# Mutational analysis of a minibinder against a halobacterial HTH domain protein

The target is a helix-turn-helix (HTH) domain protein from Halobacteria, and the sequence used may represent a single domain of it.

Target sequence: MSELTRETEREILEILIAESPLGVMEIAKTAERHPITVDQTCARLHEKGYIHSRGRGRYEVTENGVRQI

Starting minibinder, 94 residues: SREELRREAYRLFEEFKREIREESGGVDPEVVKVIIDYMRGVYEDAVKDPSVFYARVEVAEEYFIPELEKRGYHGYAEIVRRFVRELKEAVESA

The two are predicted to dock like this:
């Protein structure tokens, strides 16, 4: 996993801990990152079980995701 | 069924890649790669996890396609728009 990818994952988790539930476009605005990068990162975090979808594309952090901070 | 969705999504994605490559005509190899790589992730989630798929579709419709249009990639944008519509139809029919 690249250093940039890990940094982006941490940023997204921190945002969701503070402000969930959020959609990708809202996360991207807060993180000041491109929506595509955030979207791909959220899909990876979801696959890892660190976030889960809350209705059609809104994400929350899971207990496992909180443990990564 | 899941098997029918998997086969239809595979067919749609193979056709999508062909159309994007034909639109390029060997020009824009980096743009083609970006488009195909991004839409591969969307296609995979259509099969694997519809809730994540709809999140991917929202970004494609609200950001990716408009960005292609702003950059003058109108042919690519049309191919992507049609592919997204076809994937949504396949997912909704499964």
């Amino acid at each position: 996993m690249s250093e940039l990818t890990r940094e982006t994952e941490r940023e997204i988790l921190e945002i969701l801990i503070a402000e969930s539930p959020l959609g990708v476009m809202e996360i991207a605005k807060t993180a000041e990152r491109h929506p595509i990068t955030v979207d791909q990162t959220c899909a990876r975090l979801h696959e890892k079980g660190y976030i889960h979808s809350r209705g059609r594309g809104r994400y929350e952090v899971t207990e496992n995701g909180v443990r990564q901070i | 069924s899941r098997e029918e969705l998997r086969r239809e999504a595979y067919r749609l994605f193979e056709e999508f890649k062909r159309e994007i490559r034909e639109e390029s005509g060997g020009v824009d190899p980096e743009v083609v790669k970006v488009i195909i790589d991004y839409m591969r992730g969307v296609y995979e989630d259509a099969v694997k996890d519809p809730s994540v798929f709809y999140a991917r579709v929202e970004v494609a419709e609200e950001y990716f396609i408009p960005e292609l249009e702003k950059r003058g990639y109108h042919g690519y944008a049309e191919i992507v728009r049609r592919f997204v519509r076809e994937l949504k139809e396949a997912v909704e029919s499964a």

The site on the target comprises the helical residues V24, M25, P35, I36, D39, Q40, A43 and H46, the strand residues S53 and Y59, and the loop residues H34 and G57. All structures and outcomes below are model predictions that have not been checked by experiment.

Each mutant is made from the best design so far, called the reference, and compared with it. Mutations always refer to the binder. The first reference is the starting design, which cannot be placed on the target with confidence.

## 1. Y63L

With Y63L, binding is expected to decrease relative to the reference. The mutation replaces an aromatic ring and its hydroxyl in helix 3 with a smaller aliphatic group. Neither design has a reliable pose, so no particular contact accounts for the loss, and the tyrosine stays.

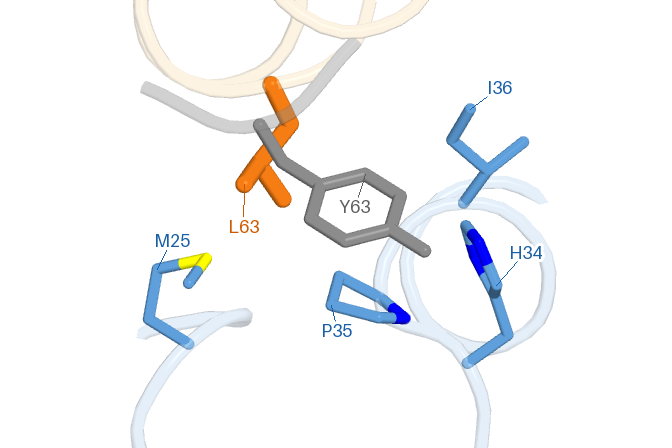
Y63L near target M25, H34, P35 and I36, with the old side chain in gray, the new one in orange and target residues in blue. Each close-up shows one of several predicted models, with close polar atoms joined by dashes; a bond that most other predictions lack is treated as absent in the text.

## 2. A55G/F64S

Set against the reference, A55G/F64S is predicted to be the inferior binder. Both mutations remove nonpolar surface from helix 3, and glycine also tends to destabilize helices. Either effect could contribute, but the pose remains uncertain and the mutations are not separated. Neither is kept.

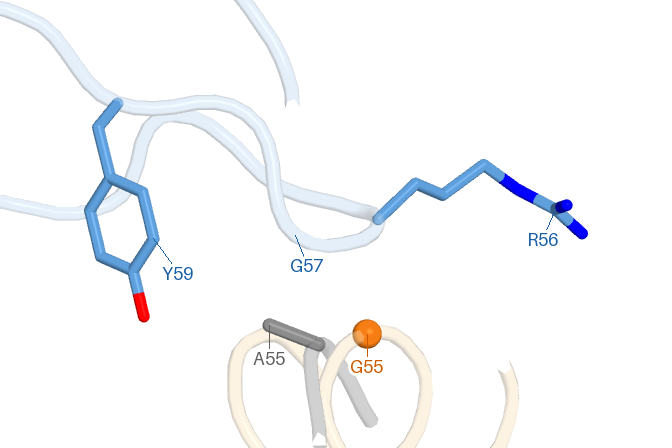
A55G with target R56, G57 and Y59.

## 3. V52I

Following V52I, the modelled complex shows essentially unchanged binding. Isoleucine adds a carbon to this helix 3 side chain while keeping it branched and nonpolar. The placement on the target is still unresolved, and the reference retains valine.

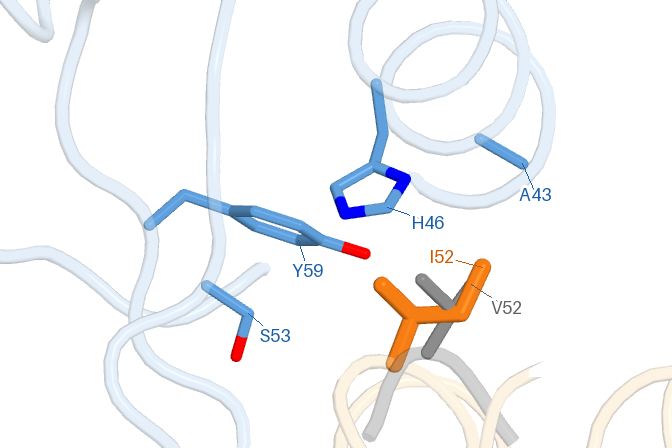
V52I with target A43, H46, S53 and Y59.

## 4. E62K

E62K is expected to weaken binding relative to the reference. It reverses a charge on helix 3, but without a dependable pose for either design, contacts offer no explanation. The mutation is dropped.

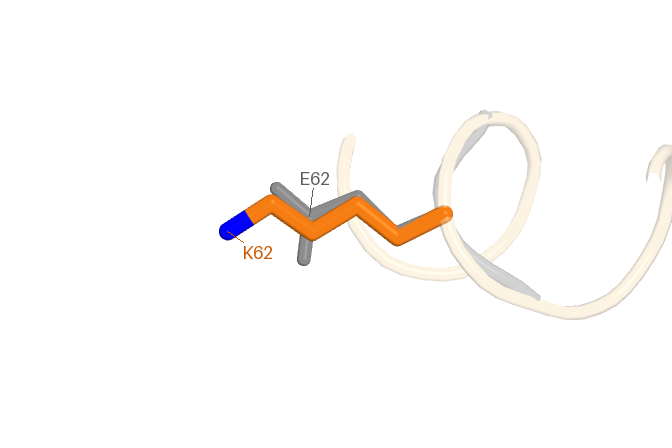
E62K, with the old binder laid onto the new pose and no target residue close enough to be drawn.

## 5. D49P

The D49P mutant compares unfavorably with the reference in predicted binding. Proline removes a carboxylate and constrains the backbone of the loop preceding helix 3. The complex remains poorly defined, leaving the cause open, and aspartate is retained.

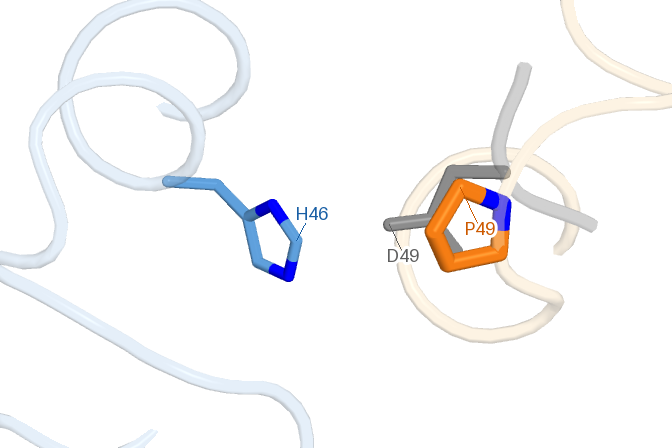
D49P with target H46.

## 6. Y38E/S51E

After Y38E/S51E, the complex shows impaired binding in the model. The pair adds negative charge to helices 2 and 3 and removes an aromatic ring from helix 2. No trustworthy pose emerges, and neither mutation can be singled out. Both are discarded.

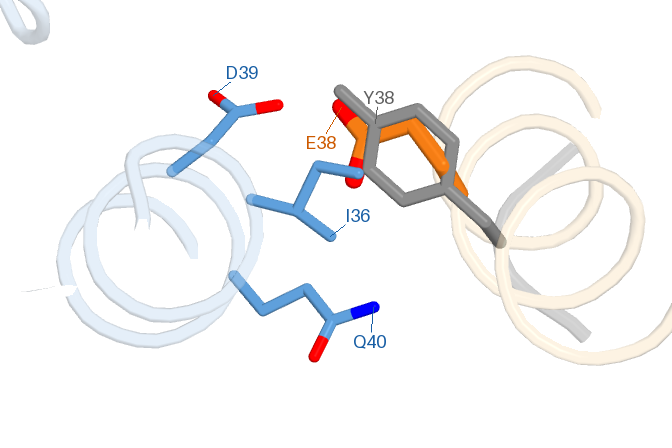
Y38E with target I36, D39 and Q40.

## 7. R56H

With R56H, binding is expected to increase greatly relative to the reference. The binder now adopts a confident pose, in which H56 on helix 3 rests against target D39 and forms a hydrogen bond with it. Histidine is shorter and less flexible than arginine, and its ring plausibly offers a hydrogen bond donor at a distance that lets the helix sit close to the target. This mutant becomes the reference.

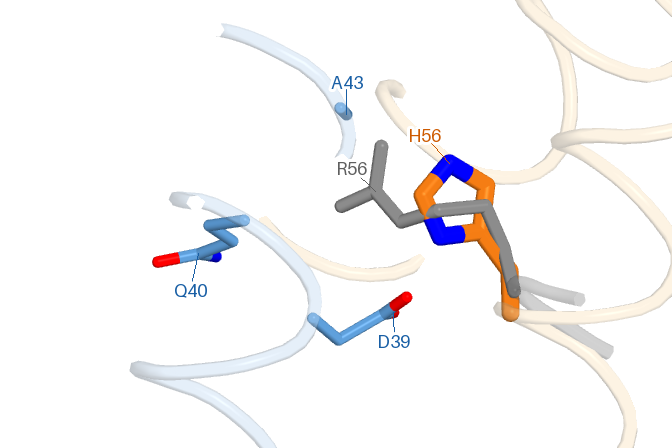
R56H with target D39, Q40 and A43.

## 8. Y54F

The predicted binding of Y54F is about indistinguishable from that of the reference. Tyrosine and phenylalanine at this helix 3 position both lie against the target's R56. The ring therefore appears sufficient for the contact, with little contribution from the hydroxyl. The reference keeps Y54.

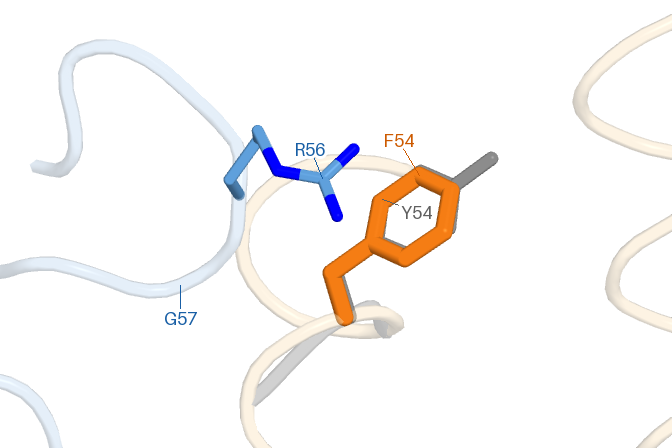
Y54F with target R56 and G57.

## 9. V47P/S51G

Following V47P/S51G, the modelled complex shows improved binding. Loop position 47 has no persistent contact with the target as either valine or proline. S51, in helix 3, lies against target S53 and forms a backbone-to-backbone hydrogen bond with target G57, whereas G51 only grazes these residues. Elsewhere, binder D49 gains contact with target H46 and binder V52 with target Y59, while binder E62 largely withdraws from target M25.

The pattern suggests that a stiffer loop, a smaller residue at 51, or both allow the start of helix 3 to settle differently. Neither mutation is tested alone, so the credit is shared. Both enter the new reference.

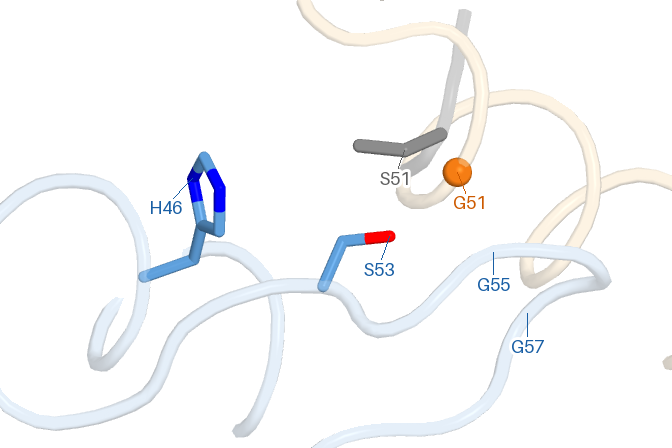
S51G with target H46, S53, G55 and G57.

## 10. V52T/Y63F

V52T/Y63F is expected to reduce binding relative to the reference. Binder V52 fits against target A43, H46 and Y59, but the more polar threonine makes only glancing contact there and with target S53. At binder position 63, phenylalanine preserves the packing with target M25, P35 and I36 and still touches H34, but cannot form the tyrosine's hydrogen bond to that histidine. A new hydrogen bond from binder D49 to target H46 does not compensate. Either helix 3 mutation could explain the decline, and both are rejected.

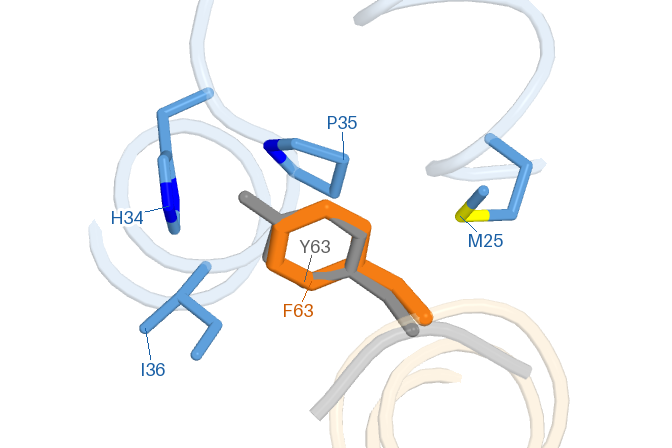
Y63F with target M25, H34, P35 and I36.

## 11. A55T/F64W

Compared with the reference, A55T/F64W is predicted to be a far inferior binder. T55 keeps the alanine's contacts with target G57 and Y59, reaches target V24 and hydrogen-bonds to target D39. W64, like F64, lies against target I36. Binder Y38 and D49 gain hydrogen bonds to target D39 and H46, respectively, and binder E62 returns to target M25.

However, packing is lost between binder D49 and target H46, binder V52 and target Y59, and binder V59 and target P35. One or both larger side chains may displace helix 3, at a cost that the added contacts do not repay. The reference is unchanged.

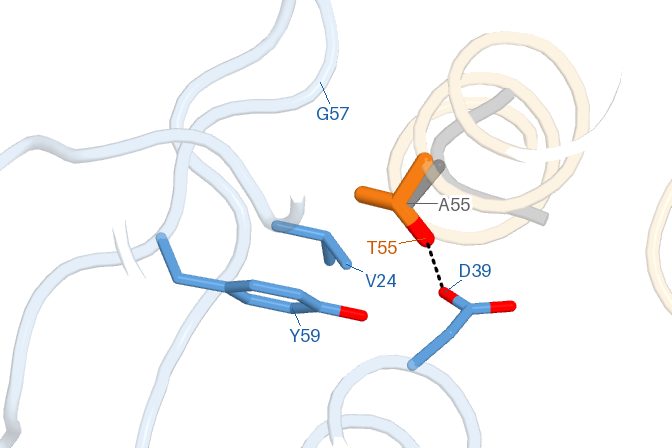
A55T with target V24, D39, G57 and Y59.

## 12. H56R

Following the reversion H56R, the complex shows severely impaired binding in the model. Arginine still contacts target D39 and forms a salt bridge in place of the histidine's hydrogen bond. Binder Y38 and D49 again gain hydrogen bonds to target D39 and H46, but binder V59 loses contact with target I36.

Charge complementarity is thus not enough here. The longer side chain probably fits at the expense of neighboring nonpolar packing. The result agrees with mutant 7, and H56 stays.

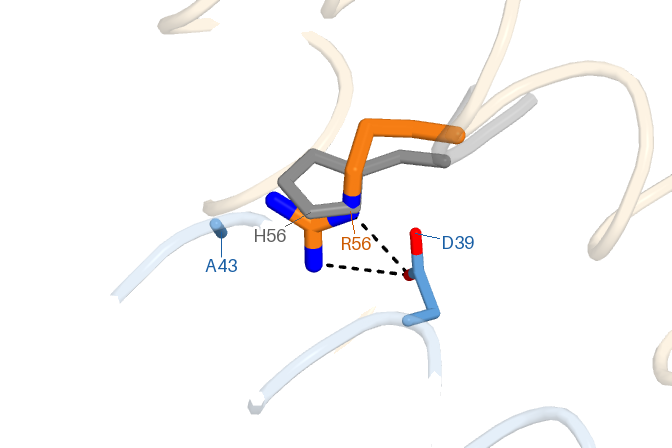
H56R with target D39 and A43.

## 13. Y43A

With Y43A, binding is expected to stay about level with the reference. Neither side chain at this helix 2 position engages the target consistently, which probably explains why so large a truncation is tolerated. It is not carried forward.

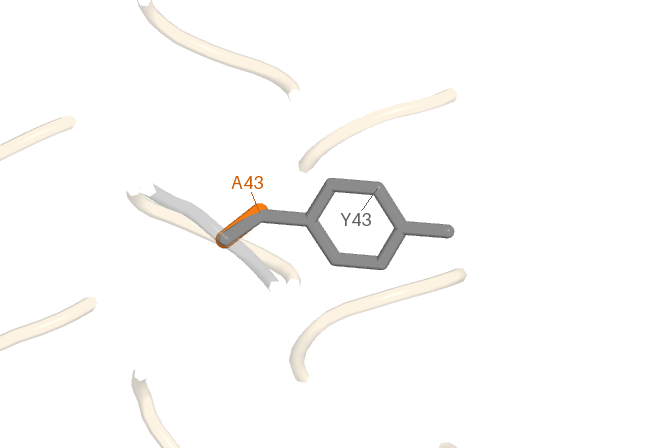
Y43A, with no target residue close enough to be drawn.

## 14. Y38N

Set against the reference, Y38N proves inferior in predicted binding. The Y38 ring extends from helix 2 to cover target I36, which the short, polar asparagine scarcely reaches. Binder V52 also loses target Y59, while binder D49 gains a hydrogen bond to target H46 and binder E62 contacts target M25. This single mutation suggests that target I36 benefits from a large, aromatic neighbor at position 38. Tyrosine is retained.

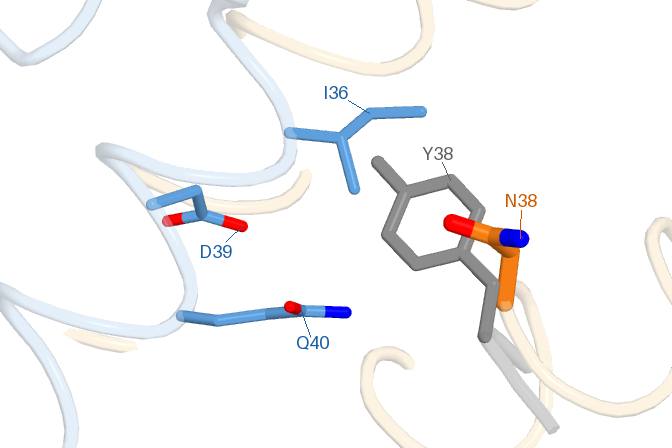
Y38N with target I36, D39 and Q40.

## 15. Y38L/V52Y

After Y38L/V52Y, modelled binding is strongly impaired, and the binder can no longer be placed reliably. Leucine removes the ring that meets target I36, while tyrosine introduces a bulky ring where valine fits among target A43, H46 and Y59. Lost coverage at 38 and crowding at 52 are both plausible, but their contributions cannot be separated. Neither mutation is kept.

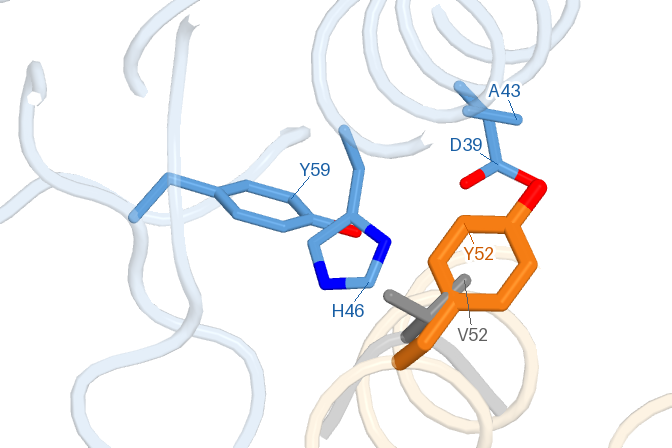
V52Y with target D39, A43, H46 and Y59.

## 16. G51N/A55Y

G51N/A55Y is expected to lower binding sharply relative to the reference, and its pose is uncertain. In the reference, G51 skims target S53 and G57, and A55 sits against target G57 and Y59. Both mutations add bulk to this face of helix 3, so either could obstruct its approach to the target's strands and loop. The small residues are retained.

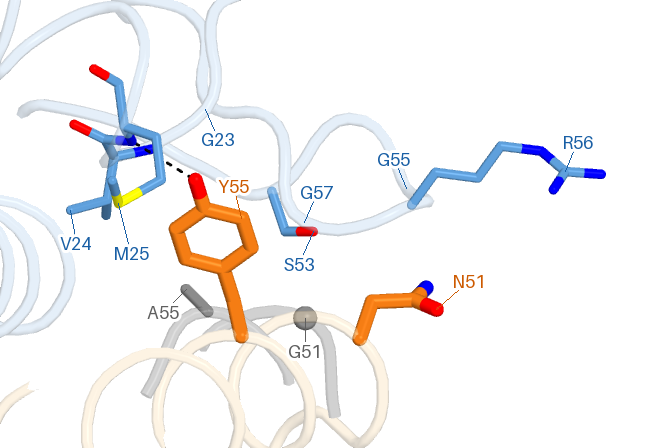
G51N/A55Y with target G23, V24, M25, S53, G55, R56 and G57.

## 17. R85K

The R85K mutant is essentially indistinguishable from the reference in predicted binding. The exchange preserves a positive charge on helix 4, and neither residue makes lasting contact with the target. The reference keeps arginine.

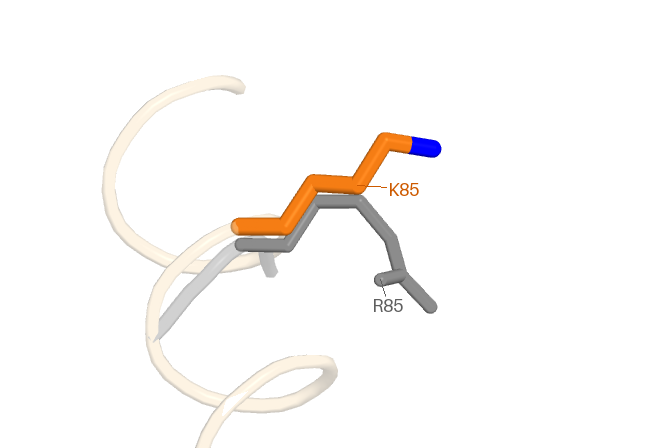
R85K, with no target residue close enough to be drawn.

## 18. E62S/Y73L

Following E62S/Y73L, the modelled complex shows about the same binding. Position 62 in helix 3 only brushes target M25, whether as glutamate or serine, and loop position 73 has no sustained target contact in either form. Their peripheral locations are consistent with the neutral result. The pair is not adopted.

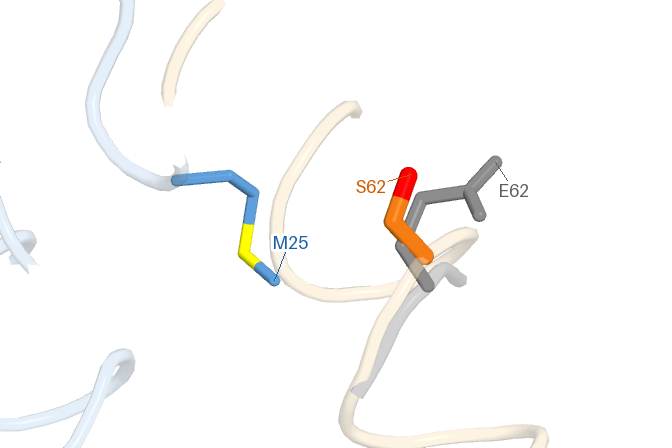
E62S with target M25.

## 19. H56Q

With H56Q, binding is expected to fall far below that of the reference. Where histidine rests against target D39 and hydrogen-bonds to it, glutamine leaves the binder without a well-defined pose. Glutamine can also donate hydrogen bonds, so that ability alone seems insufficient. Taken with the arginine results, this points to the compact, rigid histidine ring as the likely advantage. H56 is retained.

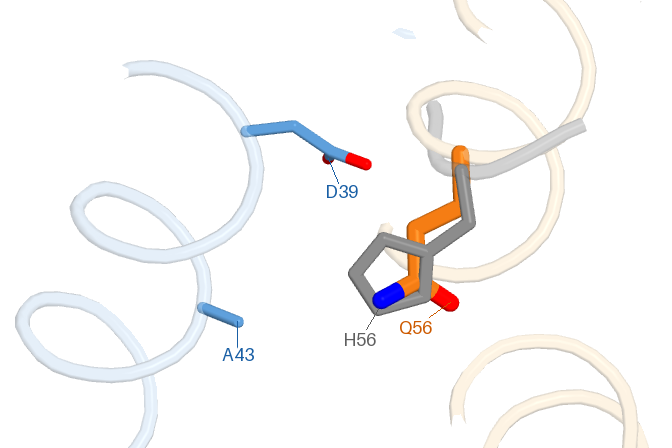
H56Q with target D39 and A43.

## The best design and what the target favors

The best design is mutant 9, which carries V47P/S51G/R56H relative to the start. It has a confidently modelled interface and is predicted to bind far better than the starting design.

Final sequence: SREELRREAYRLFEEFKREIREESGGVDPEVVKVIIDYMRGVYEDAPKDPGVFYAHVEVAEEYFIPELEKRGYHGYAEIVRRFVRELKEAVESA

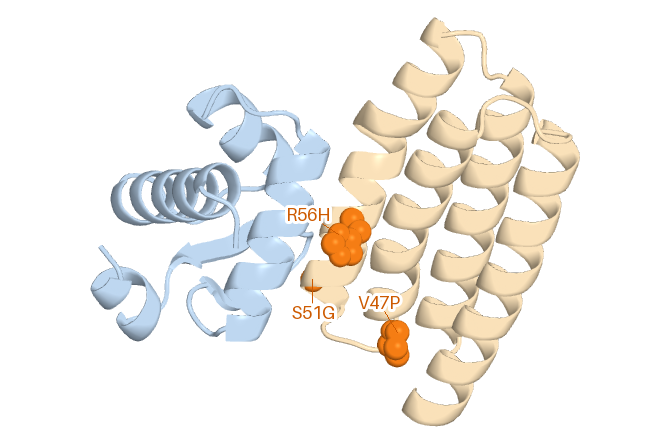
The whole final complex, with the target in pale blue, the binder in pale orange and the side chains that differ from the start as orange spheres.

The predictions favor an interface carried mainly by binder helix 3. The clearest preference is for histidine at binder position 56, hydrogen-bonded to target D39. Both arginine and glutamine are strongly disfavored there.

On one side of this histidine, the models favor nonpolar and aromatic cover for the target's helical surface. Binder V59 contacts target V24, P35, I36 and D39. Binder Y63 lies against target M25, P35 and I36 and hydrogen-bonds to H34. Binder Y38 and F64 also meet target I36, and binder E58 meets target M25. Single mutations support tyrosine at 38 and, in the starting background, at 63, whereas E58 and V59 are never varied.

On the other side, the predictions favor small side chains: binder V52 against target A43, H46 and Y59, binder A55 against target G57 and Y59, and the P47/G51 pair, with binder D49 resting on target H46. The evidence for these size preferences comes largely from double mutants, so it is less certain for any one position.

The changes tried at binder positions 43, 54, 73 and 85, and serine at 62, make little predicted difference. The models argue against adding bulk around binder positions 51, 52 and 55, removing the aromatic residues around target I36, or accepting extra hydrogen bonds and salt bridges at the cost of close nonpolar packing.